The target is a Knr4/Smi1-like domain-containing protein from Vibrio.

Target sequence: MPINSTLDKINELMQSHEQRGGFQENNSIDWFQELPSNDLLKQYFTTYGPTVGTCLEIGSSVLYFITFSNLAEAQIGYRTLANGQPCNGWDQGCVVIALFDDEPIMVNTTSEQAAVWTSYESGNPKLIADNLEGFFQSIHTVIDIQYKKYNFEVLNEDTLEYKEEYLADINQKLRELLPEDQLCAFMDFFFG

Starting binder: MKVKIDIDKDDTKLNITISRDEEDPEKLVIYVEGEYNGKGGRIIDISLDTNEDIARTIKKAVEENGLSHKIYRLIMRMVKRVLNGEKEKKIVV

Modelled complex:
Amino acid sequence: MPINSTLDKINELMQSHEQRGGFQENNSIDWFQELPSNDLLKQYFTTYGPTVGTCLEIGSSVLYFITFSNLAEAQIGYRTLANGQPCNGWDQGCVVIALFDDEPIMVNTTSEQAAVWTSYESGNPKLIADNLEGFFQSIHTVIDIQYKKYNFEVLNEDTLEYKEEYLADINQKLRELLPEDQLCAFMDFFFG
Amino acid sequence: MKVKIDIDKDDTKLNITISRDEEDPEKLVIYVEGEYNGKGGRIIDISLDTNEDIARTIKKAVEENGLSHKIYRLIMRMVKRVLNGEKEKKIVV
Repeated sequence: MPINSTLDKINELMQSHEQRGGFQENNSIDWFQELPSNDLLKQYFTTYGPTVGTCLEIGSSVLYFITFSNLAEAQIGYRTLANGQPCNGWDQGCVVIALFDDEPIMVNTTSEQAAVWTSYESGNPKLIADNLEGFFQSIHTVIDIQYKKYNFEVLNEDTLEYKEEYLADINQKLRELLPEDQLCAFMDFFFG
Repeated sequence: MKVKIDIDKDDTKLNITISRDEEDPEKLVIYVEGEYNGKGGRIIDISLDTNEDIARTIKKAVEENGLSHKIYRLIMRMVKRVLNGEKEKKIVV
């Protein structure tokens, strides 16, 4: 399974650069009845799901991955209200799997490929990867550059804006993985 | 530690200041003033406990005052600088 190879590379970077947690096999999972399901999403959580506290520094912020055990609860405030009712305007087929500065990254479970979306402005979701493998390949590309070439030093210290060369390096490599509209949405979400 | 960023471009003139409270270092003070889309003066002036949900509080304040997602992300970078100033010193071996 291609996602396993990508997550292995991510695990190696995490270990060598002091990032918390990792991705590893879980024994078995009983999917939550209240959540929509998708075969690739289930497989992700079964074979290479995040452990407690798994997070990655991306740019000057932290991407937090939701463990399977917390998955249903983590939908509160995004997919559902605290009382369990659906949030108005949220595509109920979309399940949040990670957070970046409290903004959701979600899988569209009605997509056979488990397409990855985010929503960060006025409930206007944007597609950032056609599938989970593409998403994790993009994440690996970013952290490989950030951790190795830039040693986490990605901001101009006077303005707190991202260094132009860092953004250019990321953009150049992601063009090999993502079509233009997904590349733009990805860059805007993580580095906007 | 105190971080100040001044923005002056297009129709945006903002002065953003983020610091720990002088009397209570577990509180974070966020102050935004200037002119943005015809709205002027003091735009954000909040004090929050660092053990609270900083991101949600700041995002709510930014959205309620009509500031952009880019301003939210900049404020979050400034907050992280104030809270993690020691991190940069500690990476020197």

All structures and binding changes described here are computational predictions, not experimental observations.

The first mutant, K80Y, is predicted to be beneficial and becomes the parent sequence. The lysine, in the binder's second helix, hydrogen bonds to target S61 and forms a salt bridge with target D101. Tyrosine still rests against S61 but meets D101 through a hydrogen bond, and binder M76 now touches D101 too. This suggests that a rigid ring with a donor at its tip suits the site better than a flexible positive charge.

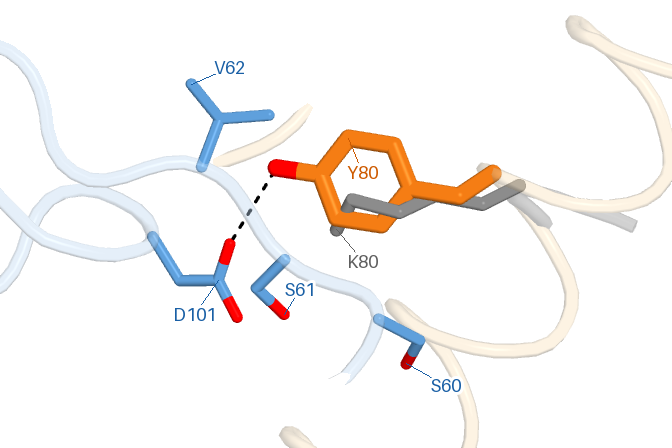
K80Y, with the old side chain in gray, the new one in orange, and target S60, S61, V62 and D101 in blue. The close-ups each come from a single predicted structure, whose polar contacts are dashed; only those that persist from model to model count as bonds in the text.

Y72F with R73K, on the same helix, is computed to be favorable, and both are kept. Phenylalanine gives up the tyrosine's hydrogen bond to the target D101 backbone and lies against both D101 and E103. Lysine loses the arginine's contact with target F100, but pairs with E103 as well as D101. Fuller engagement of this acidic patch may explain the gain, though neither substitution can be credited alone.

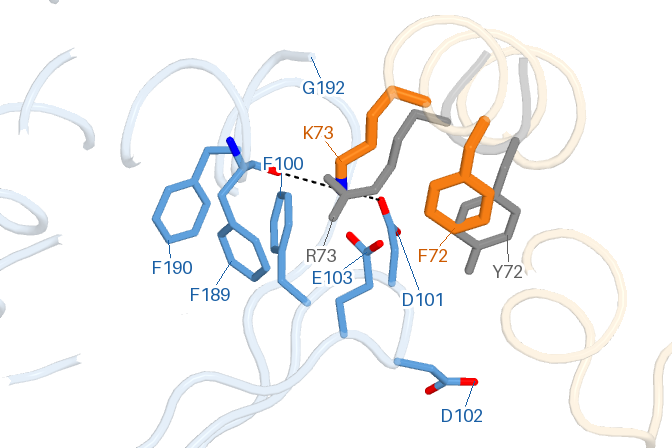
Y72F and R73K beside target F100, D101, E103 and F189.

For K59R with K73R, the predicted effect is negative, so the parent sequence stays. In the binder's first helix, K59 forms a salt bridge with target E103 and a hydrogen bond to the target Y120 backbone. Arginine trades both for a salt bridge to target D102. At binder position 73, arginine keeps both salt bridges. Since the charges are unchanged, side-chain geometry is the likelier cause.

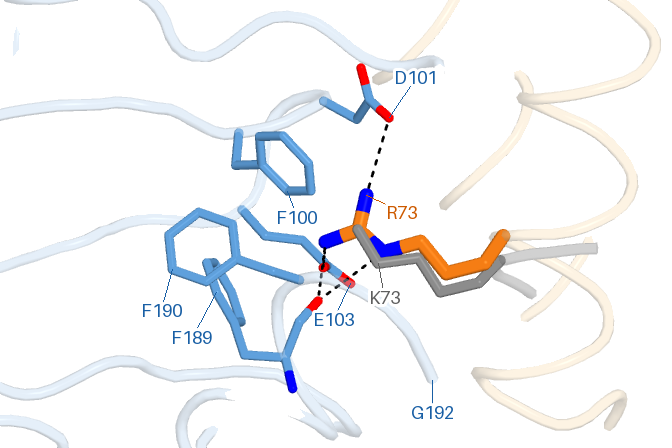
K73R with target F100, D101, E103 and F189.

The mutant combining K59Q, E63Q and K73I is predicted to be strongly deleterious and is dropped. It has no reliable modelled placement, so its contacts are unknown. In the parent sequence, binder E63 hydrogen bonds to target S122, while the lysines pair with the target's D101/E103 patch. Removing both positive charges plausibly leaves those carboxylates poorly compensated.

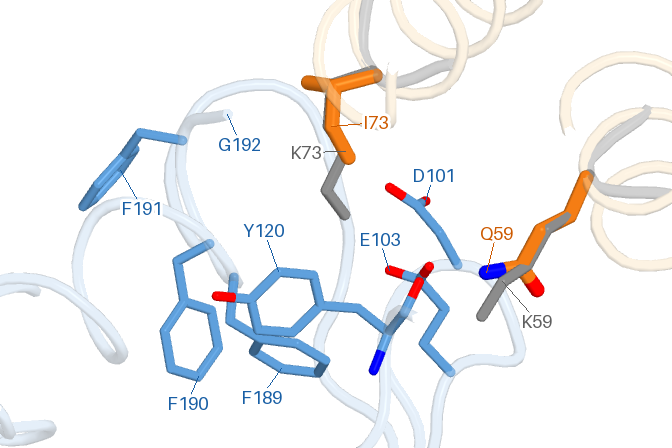
K59Q and K73I laid onto the parent's pose, near target D101, E103, Y120 and F189.

K59N with R81M is computed to be highly unfavorable and is discarded. Asparagine hydrogen bonds to target E103 but cannot replace the salt bridge. Methionine, late in the binder's second helix, touches target L160 in place of the arginine's ion pair with target E157. The bridge from binder R77 to target E161 also disappears. Reduced charge complementarity is a reasonable explanation, but the two substitutions cannot be separated here.

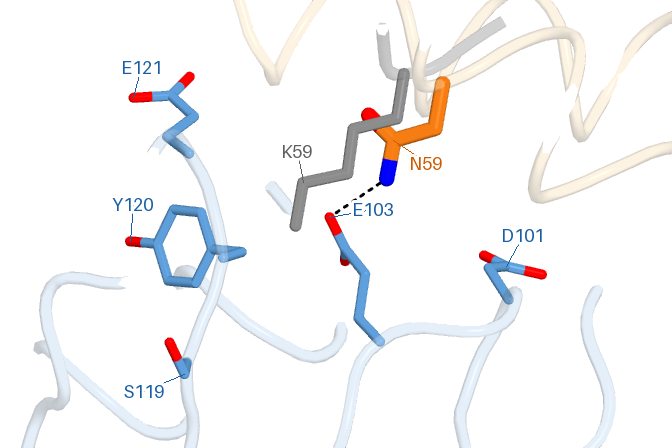
K59N with target D101, E103, Y120 and E121.

Together, R20N, I46L and L48F are predicted to be neutral, leaving the parent sequence unchanged. These binder positions, in the second strand, a loop and the first helix, make no persistent target contact before or after. Binder R77 again loses its bridge to target E161, which suggests that this loss alone does not explain the previous result.

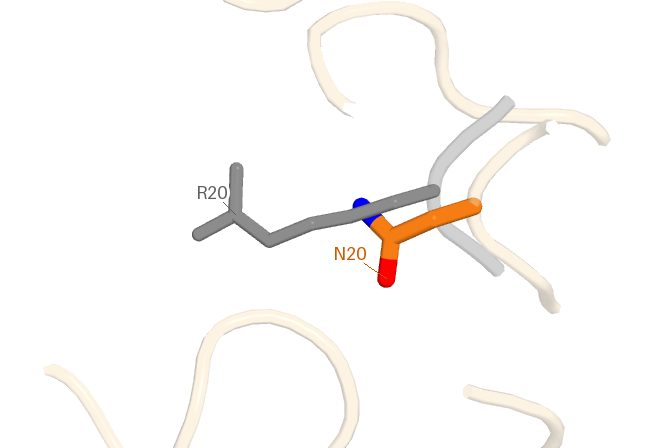
R20N on the binder, with no target residue close enough to draw.

The predicted effect of E52K, F72Y and Y80H is negative, and the mutant is set aside. Binder position 52 has no steady contact either way. Y72 regains its hydrogen bond to the target D101 backbone but loses the phenylalanine's packing. H80 still hydrogen bonds to D101, though no longer to target S61, and binder K73 loses its D101 salt bridge. The cost may come from a looser fit around that aspartate.

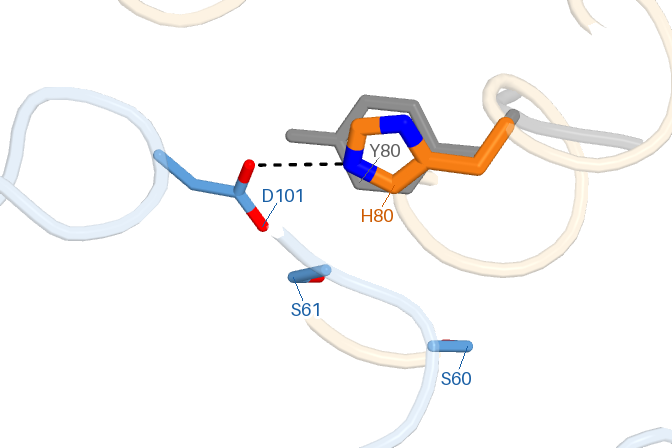
Y80H beside target S60, S61 and D101.

Combining A55Q, R56T and H69Y is computed to be very unfavorable, and none is retained. No dependable complex emerges. In the parent sequence, binder A55 sits against target D101 and D102, binder R56 hydrogen bonds to target Y78, and binder H69 hydrogen bonds to target E103 while touching Y120 and F189. Crowding at 55 or 69, or lost reach at 56, could each be responsible.

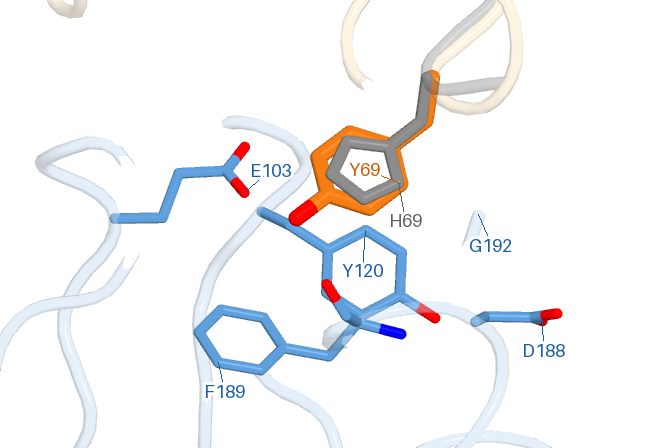
H69Y laid onto the parent's pose, among target E103, Y120, D188 and F189.

K59N with K87Q is predicted to be strongly deleterious and is not carried forward. The binder cannot be placed with confidence. Its K87 lies in a loop with no steady target contact, so suspicion falls on losing K59 and its bridge to target E103. Every mutant replacing K59 has fared worse, although always alongside other substitutions.

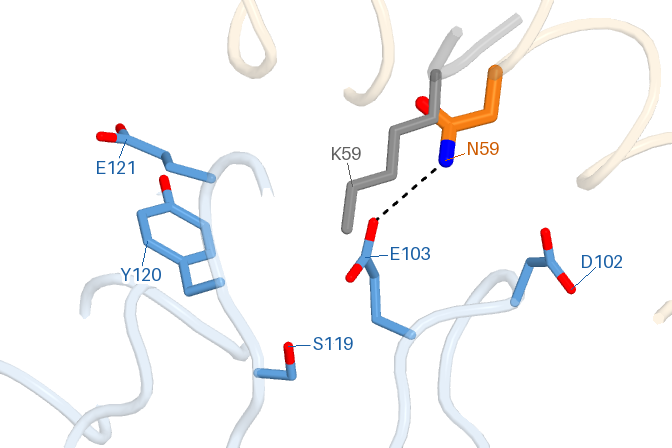
K59N near target D102, E103, Y120 and E121.

R56Y, F72W and K87L have a large negative predicted effect, so the parent sequence stands. The pose is too uncertain to read contacts from. Tyrosine removes a positive charge from the position facing target Y78, and tryptophan may be too bulky for the space against target D101 and E103.

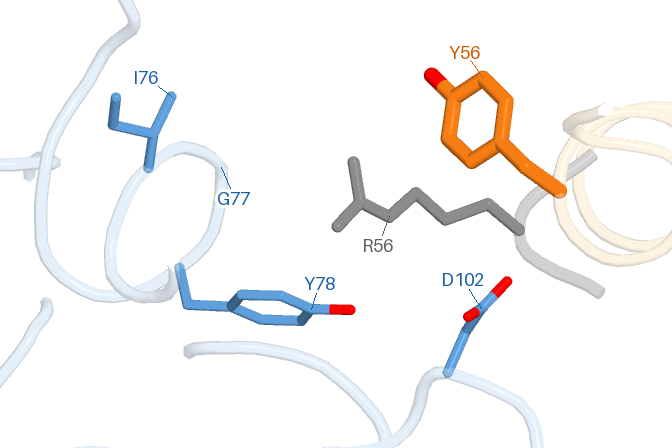
R56Y with target I76, G77, Y78 and D102.

I43S with E52K is computed to be favorable and gives the new parent sequence. Neither binder position, one in a loop and one in the first helix, contacts the target steadily before or after, so the contacts do not explain the gain. Swapping an acid for a base might help at long range against an acidic surface. E52K also appeared in an unfavorable mutant, which shows how little a group's result says about each member.

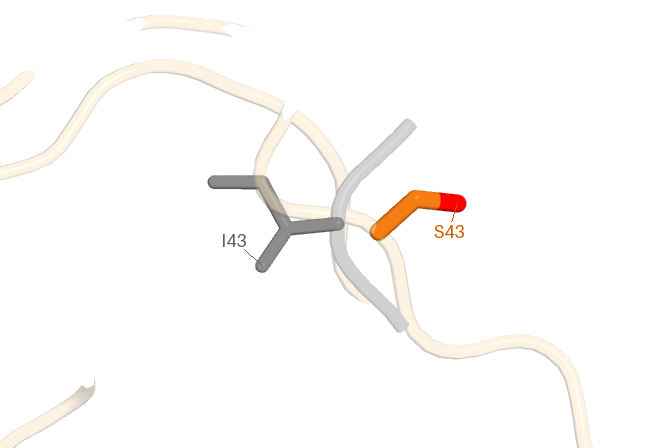
I43S, with no target residue near enough to be shown.

The mutant carrying T17I, R20N and E33K is predicted to be beneficial, and all three join the parent sequence. They sit in the binder's second and third strands without lasting target contacts, yet the pose shifts. Binder R42 gains a salt bridge and a backbone hydrogen bond with target E18, while approaching the like-charged target R20. Binder K59 loses its hydrogen bond to target Y120, and binder I5 leaves target T159. The benefit appears indirect and cannot be assigned to one substitution.

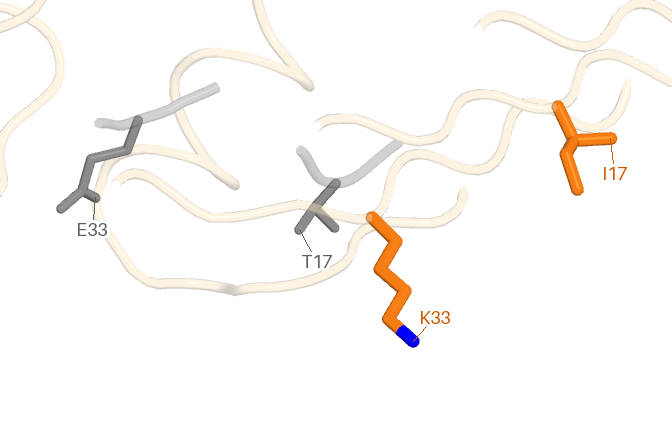
T17I and E33K, with the old binder laid onto the new pose and no target residue close enough to draw.

K73E with R81L is computed to be unfavorable and is dropped. Glutamate hydrogen bonds to target Y120 instead of pairing with target D101. Leucine touches target L155, replacing the arginine's contacts with target E157 and L160. Binder H69 also loses its hydrogen bond to target E103. A carboxylate beside the acidic patch probably unsettles this network, though R81L may contribute.

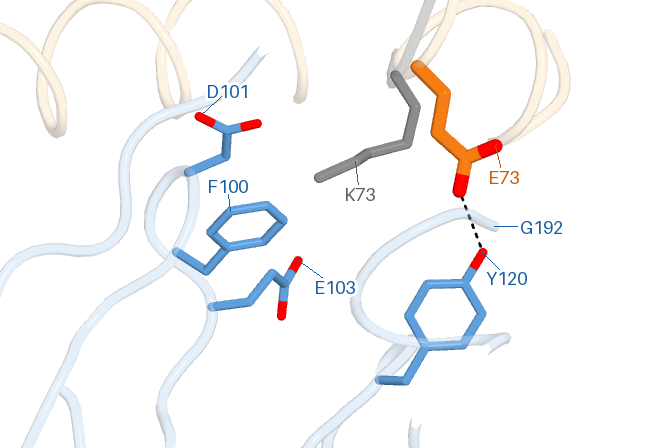
K73E with target F100, D101, E103 and Y120.

For M76Y with E86N, the predicted effect is strongly negative, and neither is kept. There is no trustworthy pose to inspect. E86N removes a binder loop charge near the like-charged target E157, which would ordinarily seem helpful. The likelier problem is that a rigid tyrosine cannot fit where the flexible methionine rests on target D101.

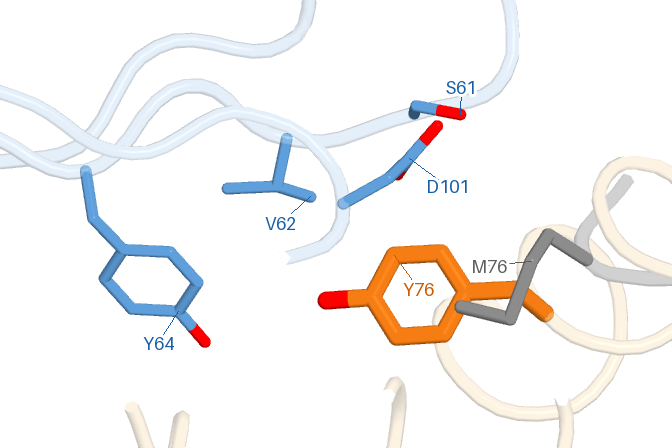
M76Y near target S61, V62, Y64 and D101.

S43V with R81N is predicted to be neutral, so the parent sequence is retained. Binder S43 only grazes target V62 and Y64, and valine makes no steady contact. N81 still touches target L160 but gives up the salt bridge to target E157. That bridge may be dispensable, or its loss may be offset by new contacts, such as binder I44 against target C55 and L56.

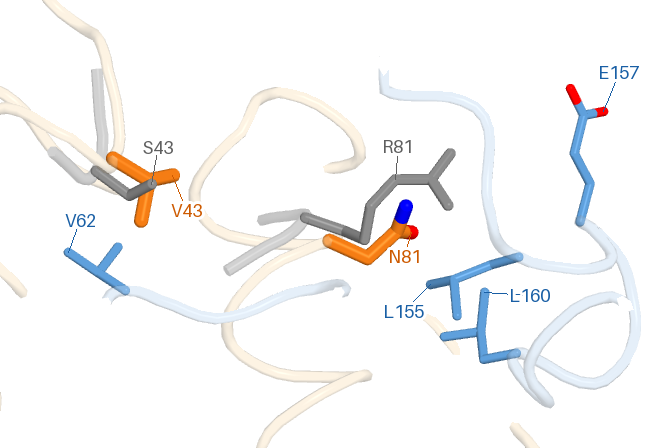
S43V and R81N with target V62, L155, E157 and L160.

The best design overall carries T17I, R20N, E33K, I43S, E52K, Y72F, R73K and K80Y, a set computed to be strongly favorable relative to the start.

Final binder: MKVKIDIDKDDTKLNIIISNDEEDPEKLVIYVKGEYNGKGGRSIDISLDTNKDIARTIKKAVEENGLSHKIFKLIMRMVYRVLNGEKEKKIVV

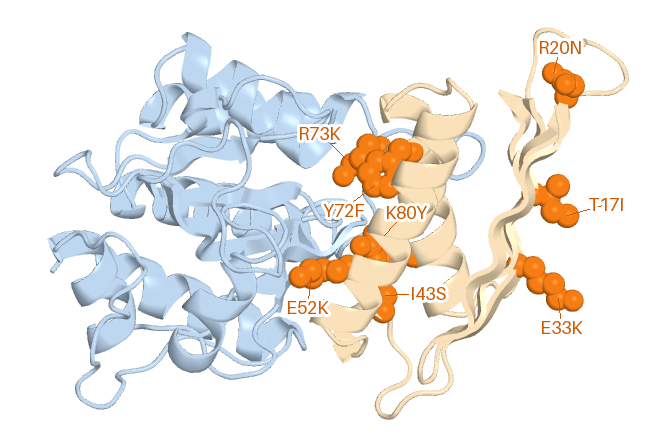
The final complex, with the target in pale blue, the binder in pale orange, and side chains that differ from the start as orange spheres.

The predictions favor a binder that surrounds the target's acidic D101, D102 and E103 with positive charges and hydrogen-bond donors: lysines at binder positions 59 and 73, arginine at 56, histidine at 69 and tyrosine at 80. Among these, a small A55, an aromatic F72 and a flexible M76 supply the packing. On one flank, binder R77, M78 and R81 cover the target loop from L155 to Y162, although the charge at 81 seems negotiable. On the other, binder R42, I44, D45 and L48 meet the target around E18, R20, V62 and Y64 in the final model.

The predictions argue against neutral or acidic replacements for the two lysines, and even against exchanging both for arginine. They also disfavor mutants that replace R56 or add bulk at binder positions 55, 69, 72 or 76. Only K80Y is tested alone, so the other preferences are inferences from combined substitutions.